The target is a phosphopantetheine-binding protein from Eubacteriales.

Target sequence: MSETEKRVKDIWSEVFHTSDIALTDNFFEIGGDSIKGMQIITKLNQQLSFIEVTDFFEYQTIADIAAKIDQDYSWRE

Starting nanobody, numbered sequentially along the chain: EVQLVESGGGLVQPGGSLRLSCAASGRTFNTHLMGWYRQAPGKGRELVAGIRVFIDETGYADSVKGRFTISRDNAKNTLYLQMNSLRPEDTAVYYCAFRIAEYSGGTWYRADYWGQGTLVTVSS

Computed backbone of the complex, before any changes:
């Protein structure tokens, strides 16, 4: 589990009030709604990375959004 | 709203060292990325070194790896670049940049702030 995945999981766990979330669990299938979505987007922007609402609907798992974040902040030349 | 001011540039002989500083002021509390970029005459701006702030991860361009060290002092809101074993090809204007998430009008957006640059000349 990457450091970015750990930080995204921590944010999801705070919003869902449980740490029992797999990296591949789909946000909407585990009970995500618009309120939880906005809370996660806010926490991500404040604590980890710039994320738009549209990104959140495209990247719906911890693993997918962490990969997007790592690509956006890659130290490639 | 955010201002970055570089200092520490100058003329130095090959093999020498310089330490660049970037003092930040303003609303910096959602800073995600702090970095040093450089632009040599007639060339594009390139990333030299950066810090992913919230995971405290540093990265370097291959051309400076092992010679340059990026660091920060959160209490002073200051970013540093220690440059050792300087070469003529390191001659450039060095810029610091912060990537910040800002909230306005009900949405988040990315804001990139740049300093004015500090000239580093490595020459005999």
């Amino acid at each position: 589990m990457s450091e970015t995945e750990k930080r995204v999981k921590d944010i999801w766990s705070e919003v869902f009030h449980t740490s029992d979330i797999a990296l591949t669990d789909n946000f909407f299938e585990i009970g995500g709604d618009s309120i939880k979505g906005m809370q996660i987007i806010t926490k991500l922007n404040q604590q980890l990375s710039f994320i738009e609402v549209t990104d959140f609907f495209e990247y719906q798992t911890i693993a997918d959004i962490a990969a997007k974040i790592d690509q956006d902040y890659s130290w490639r030349e | 709203e955010v201002q970055l001011v570089e200092s520490g540039g100058g003329l130095v002989q090959p093999g020498g060292s310089l330490r660049l500083s970037c003092a930040a002021s303003g609303r910096t509390f959602n800073t995600h990325l702090m970095g040093w970029y450089r632009q040599a005459p007639g060339k594009g701006r390139e990333l030299v070194a950066g810090i992913r702030v919230f995971i405290d991860e540093t990265g370097y361009a291959d051309s400076v790896k092992g010679r340059f060290t990026i660091s920060r002092d959160n209490a002073k809101n200051t970013l540093y670049l220690q440059m050792n074993s300087l070469r003529p090809e390191d001659t450039a204007v060095y810029y610091c940049a912060f990537r910040i998430a800002e909230y306005s009008g009900g949405t988040w957006y990315r804001a990139d702030y740049w300093g004015q640059g500090t000239l580093v000349t490595v020459s005999s």

Every structure and binding outcome here is predicted from a computer model of the interface, not measured.

With H32->L and W108->Y, the nanobody is predicted to grip the target far worse than the starting design, which remains the current lead. H32, in CDR1, hydrogen-bonds to target Y73 and the backbone of target N45 and F50, while W108, in CDR3, rests on target T42, N45 and Q46. The mutant has no reliable pose. Leucine's side chain cannot hydrogen-bond and tyrosine covers less surface, so either could be responsible.

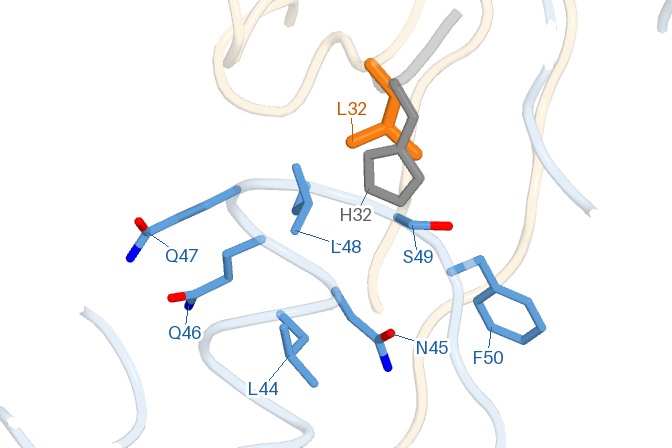
H32->L near target N45, S49 and F50, with the old side chain gray, the new one orange and target residues blue. Each close-up shows one of several predicted models, with close polar atoms joined by dashes; some don't hold up in repeat predictions, and the text doesn't count them.

Once H32->N is introduced, the predicted interaction weakens. Asparagine keeps both backbone hydrogen bonds, but loses the bond to target Y73 and the packing against target N45, F50 and Y73. Histidine's ring seems to supply a fit that polarity alone cannot.

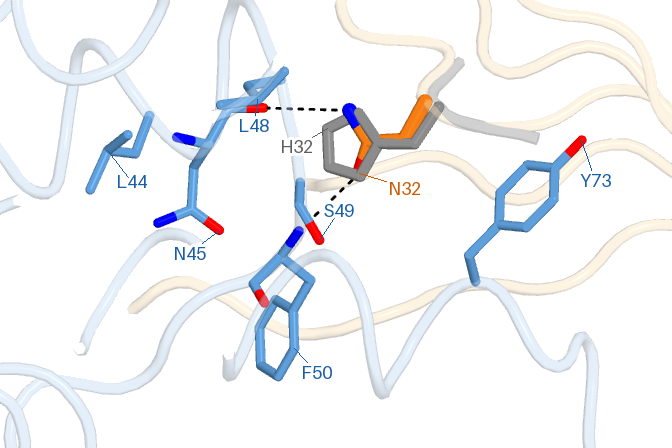
H32->N near target N45, F50 and Y73.

If we introduce R52->K and R110->L, we can expect much looser binding. R52, in CDR2, forms a salt bridge with target D70 and a hydrogen bond with target T4, while R110, in CDR3, lies against target F50. No dependable pose emerges. Lysine keeps the charge but may lack arginine's ability to reach both partners, though this pair cannot isolate that effect.

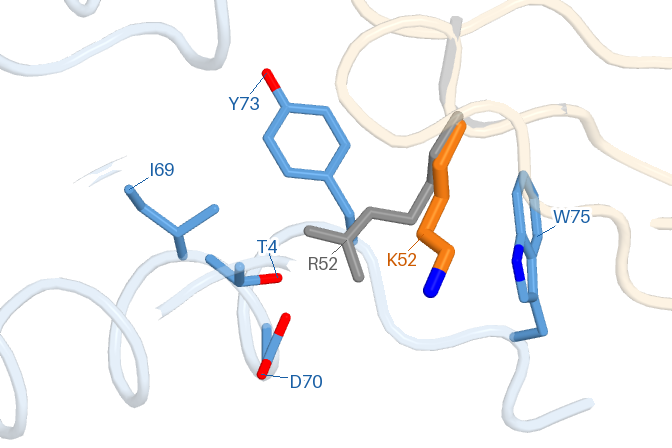
R52->K laid onto the earlier design's pose, near target T4, D70 and Y73.

For H32->L with W108->L, the predicted interface is far worse than the current lead's. Histidine's hydrogen bonds and tryptophan's broad face are removed together, and the model finds no convincing pose. Hydrophobicity alone appears insufficient for at least one of these positions.

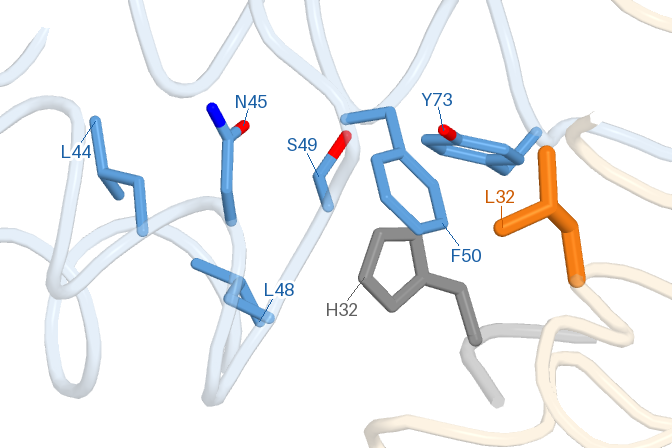
H32->L near target N45, S49 and F50.

With A101->P, the modelled grip on the target is worse. A101, in CDR3, sits against target N45, and the mutant's placement is uncertain. Proline may crowd that spot or force the loop into a less suitable shape.

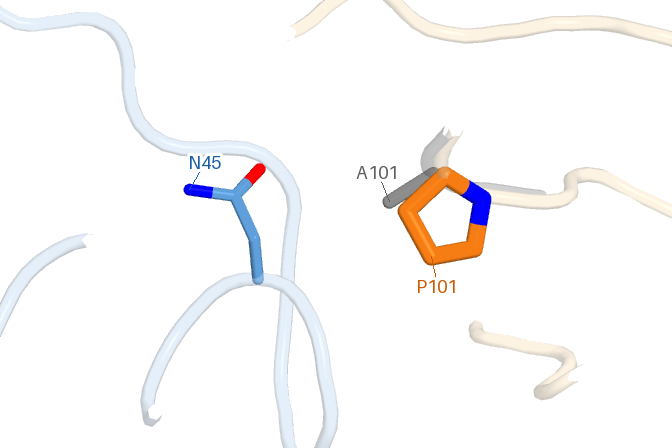
A101->P beside target N45.

Once R110->L is introduced alone, the computed interaction weakens. Leucine might seem a natural partner for target F50, but no trustworthy pose results, suggesting that arginine's length or charge matters. The drop is smaller than when R52->K came with it, so that replacement probably did harm too.

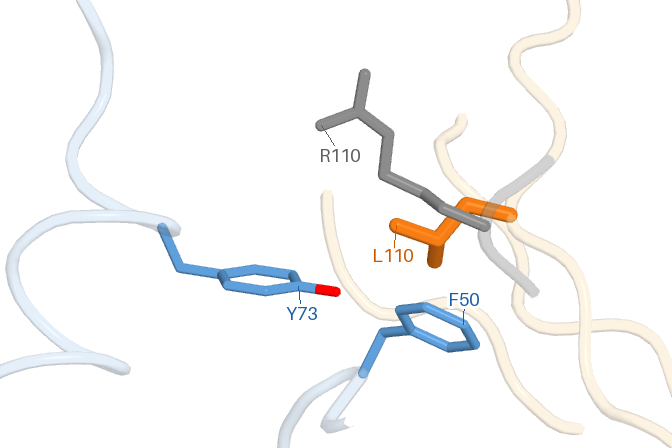
R110->L near target F50 and Y73.

If we introduce Y109->F, we can expect steady binding. Either ring at this CDR3 position only grazes target F50, so the hydroxyl appears to contribute little. The current lead keeps its tyrosine.

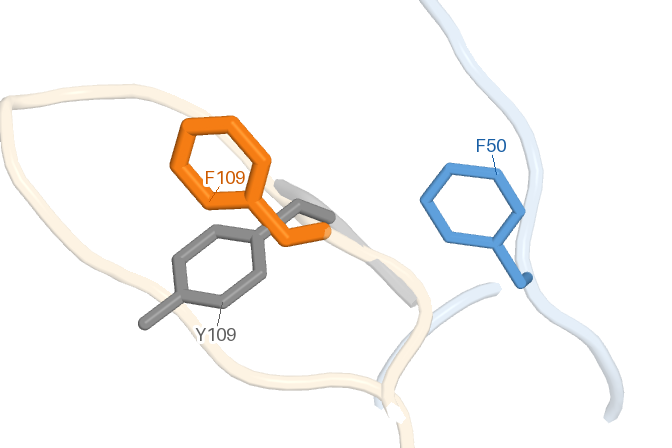
Y109->F beside target F50.

For R52->W with E57->W, the predicted interface is far worse than the current lead's. In CDR2, R52 engages target T4, D70, Y73 and W75, whereas E57 only brushes target W75. The mutant cannot be placed with confidence. Tryptophan cannot make the salt bridge, and two bulky rings may also crowd the site.

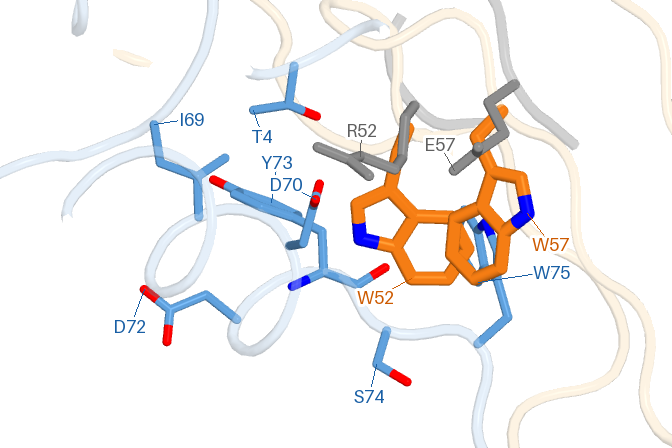
R52->W and E57->W laid onto the earlier design's pose, near target D70, Y73 and W75.

With A101->K, the nanobody is predicted to hold the target far less well. A long, charged side chain replaces the methyl group against target N45, leaving no reliable pose. Together with the proline result, this suggests little room for anything beyond alanine.

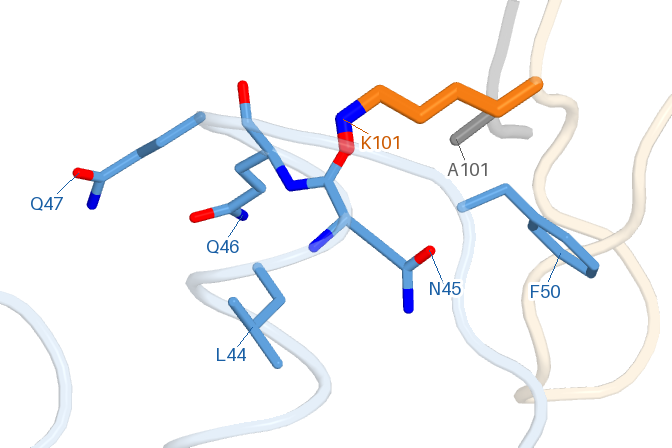
A101->K near target N45, Q46 and F50.

Once W108->Q is introduced, the modelled interaction weakens sharply, and the pose becomes uncertain. Target T42, N45 and Q46 are polar, yet a polar replacement does not help. Tryptophan's flat face probably covers this stretch of helix in a way that flexible glutamine cannot.

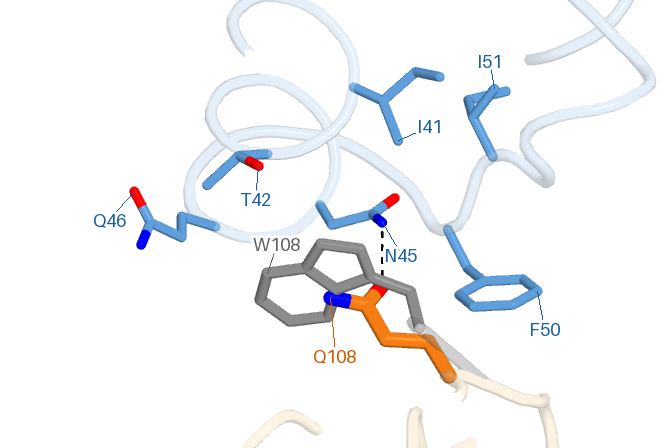
W108->Q near target T42, N45 and Q46.

If we introduce N30->I and I100->T, we can expect tighter binding. In CDR1, N30 only skims target N45 and Q46, whereas I30 packs against Q46. Position 100, in CDR3, makes no lasting contact either way, and neighbouring A101 loses touch with target N45. The new packing is a plausible cause, but an indirect effect of threonine cannot be excluded. This mutant becomes the current lead, with both replacements.

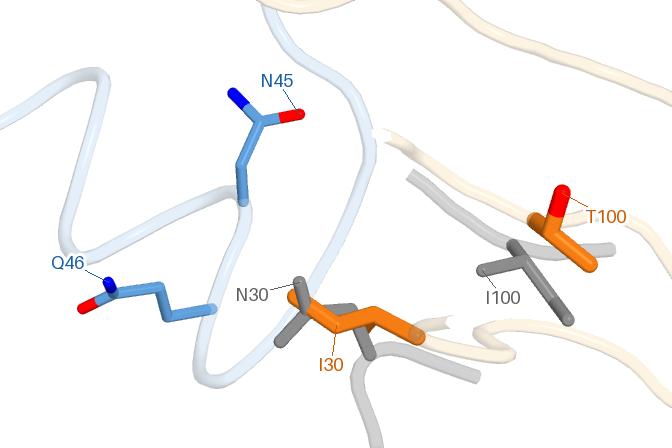
N30->I and I100->T, shown with target N45 and Q46.

For G50->Q, the predicted interface is better than the current lead's. This CDR2 glycine hardly reaches target W75, while glutamine lies against it and hydrogen-bonds to the backbone of target Y73. The nanobody's A61 also gains contact with W75 as its L33 loses it. Glutamine appears to fill unused space while supplying a polar partner, and it is carried forward.

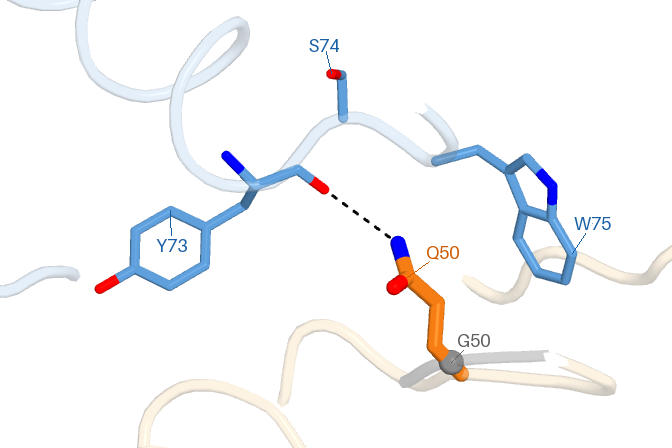
G50->Q near target Y73 and W75.

With F54->Y and G59->T, both in CDR2, the computed grip is far worse. Y54 keeps its backbone bond to target R7 and trades packing on target Q46 for a hydrogen bond to that residue's backbone. T59 loses glycine's faint touch on target W75. Elsewhere, the nanobody's H32 loses its bond to target Y73, and its A61 leaves W75. Neither replacement can be singled out, but a new hydrogen bond clearly does not guarantee improvement.

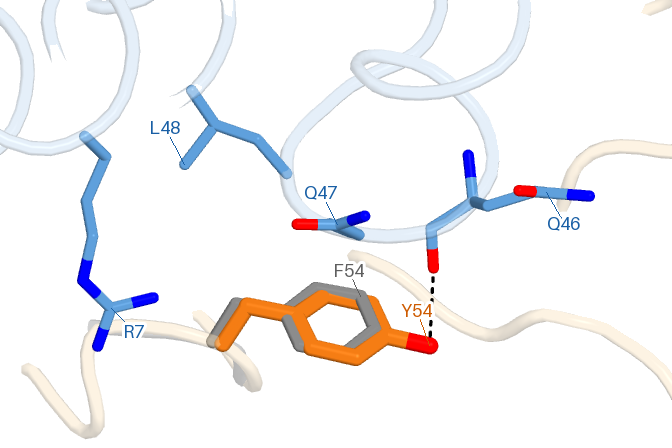
F54->Y near target R7, Q46, Q47 and L48.

Once L33->A is introduced in CDR1, the predicted interaction strengthens. Alanine still packs against target Y73. The nanobody's H32 gives up its contacts with that tyrosine, while its R110 gains a salt bridge to target D72. The smaller side chain may let the two proteins settle into a better arrangement. A33 joins the current lead.

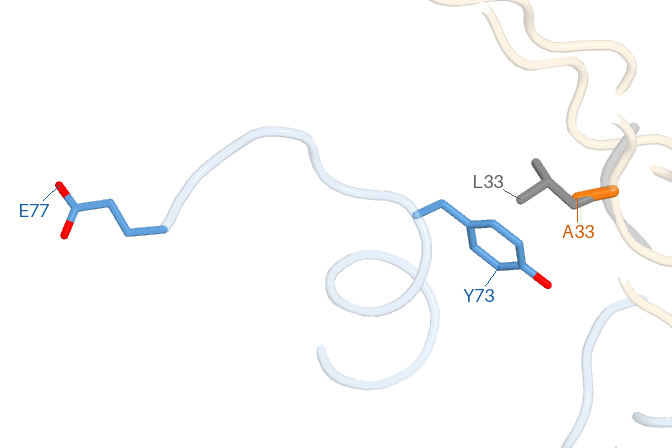
L33->A near target Y73 and E77.

If we introduce H32->T, we can expect much looser binding. Threonine touches target S49 and hydrogen-bonds to target Y73, but loses histidine's backbone bonds and packing at target N45 and F50. The nanobody's A101 picks up contact with those two, yet its R99 leaves Y73 and its R110 loses the salt bridge. As with asparagine, a smaller polar group seems unable to stand in for the ring.

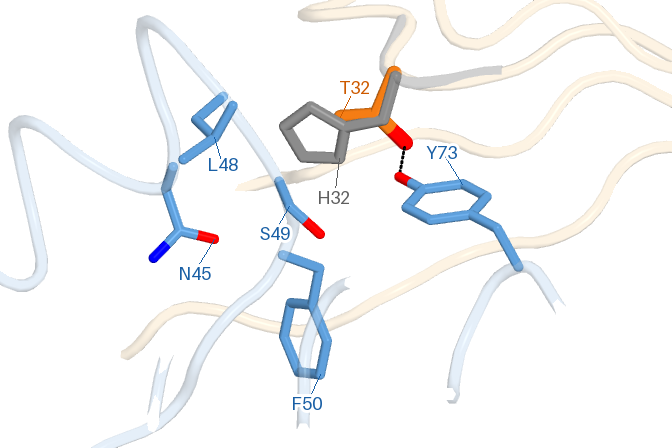
H32->T near target N45, S49, F50 and Y73.

For I30->V, the predicted interface is about equal to the current lead's. Both branched side chains pack against target Q46, so isoleucine's extra carbon appears unimportant. I30 stays.

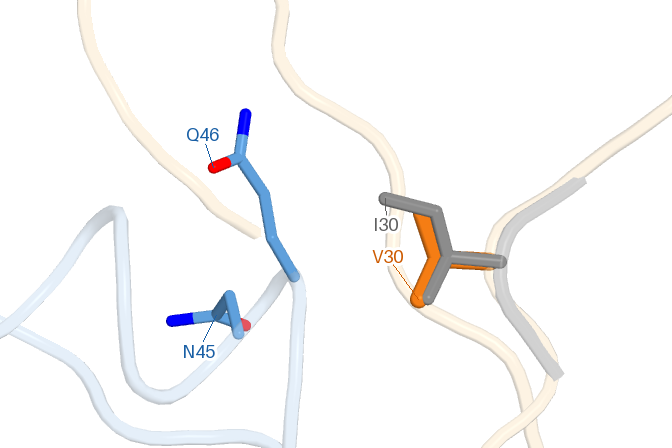
I30->V near target N45 and Q46.

With H32->N and Q50->G, the nanobody is predicted to grip far worse. N32 retains only its contact with target S49 and its bond to the backbone of target F50. G50 loses the hold on target Y73 and scarcely touches target W75. The nanobody's R52 gains packing on W75, but its R110 loses the bridge to target D72. Earlier mutants favored both histidine and glutamine separately, so both replacements probably contribute.

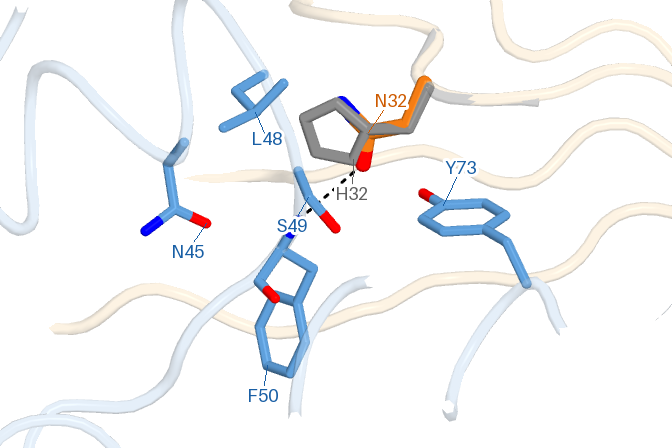
H32->N near target N45, S49 and F50.

The best design carries N30->I, L33->A, G50->Q and I100->T. It has a confidently modelled interface and is predicted to bind far better than the starting nanobody.

Final sequence: EVQLVESGGGLVQPGGSLRLSCAASGRTFITHAMGWYRQAPGKGRELVAQIRVFIDETGYADSVKGRFTISRDNAKNTLYLQMNSLRPEDTAVYYCAFRTAEYSGGTWYRADYWGQGTLVTVSS

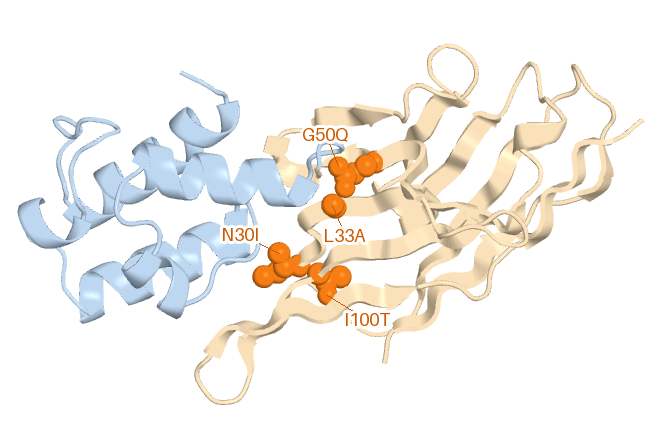
The final complex, with the target pale blue, the nanobody pale orange and side chains that differ from the start as orange spheres.

Against this target, the predictions favor histidine at nanobody position 32, packing on target N45 and F50 and bonding to their backbone, and tryptophan at 108, covering target T42, N45 and Q46. They favor keeping arginine at 52 and 110, opposite target D70 and D72. Around target Y73 and W75, they prefer a small residue at 33 and glutamine at 50, with framework L47 and CDR3 R99 adding contacts that no mutant tests. Isoleucine or valine at 30 suits target Q46, and position 109 accepts tyrosine or phenylalanine.

The predictions disfavor smaller polar residues at 32 and 108, proline or lysine at 101, and leucine at 110. Replacing R52, or changing F54 on target Q47 and L48, also looks risky, although the evidence there comes only from paired replacements.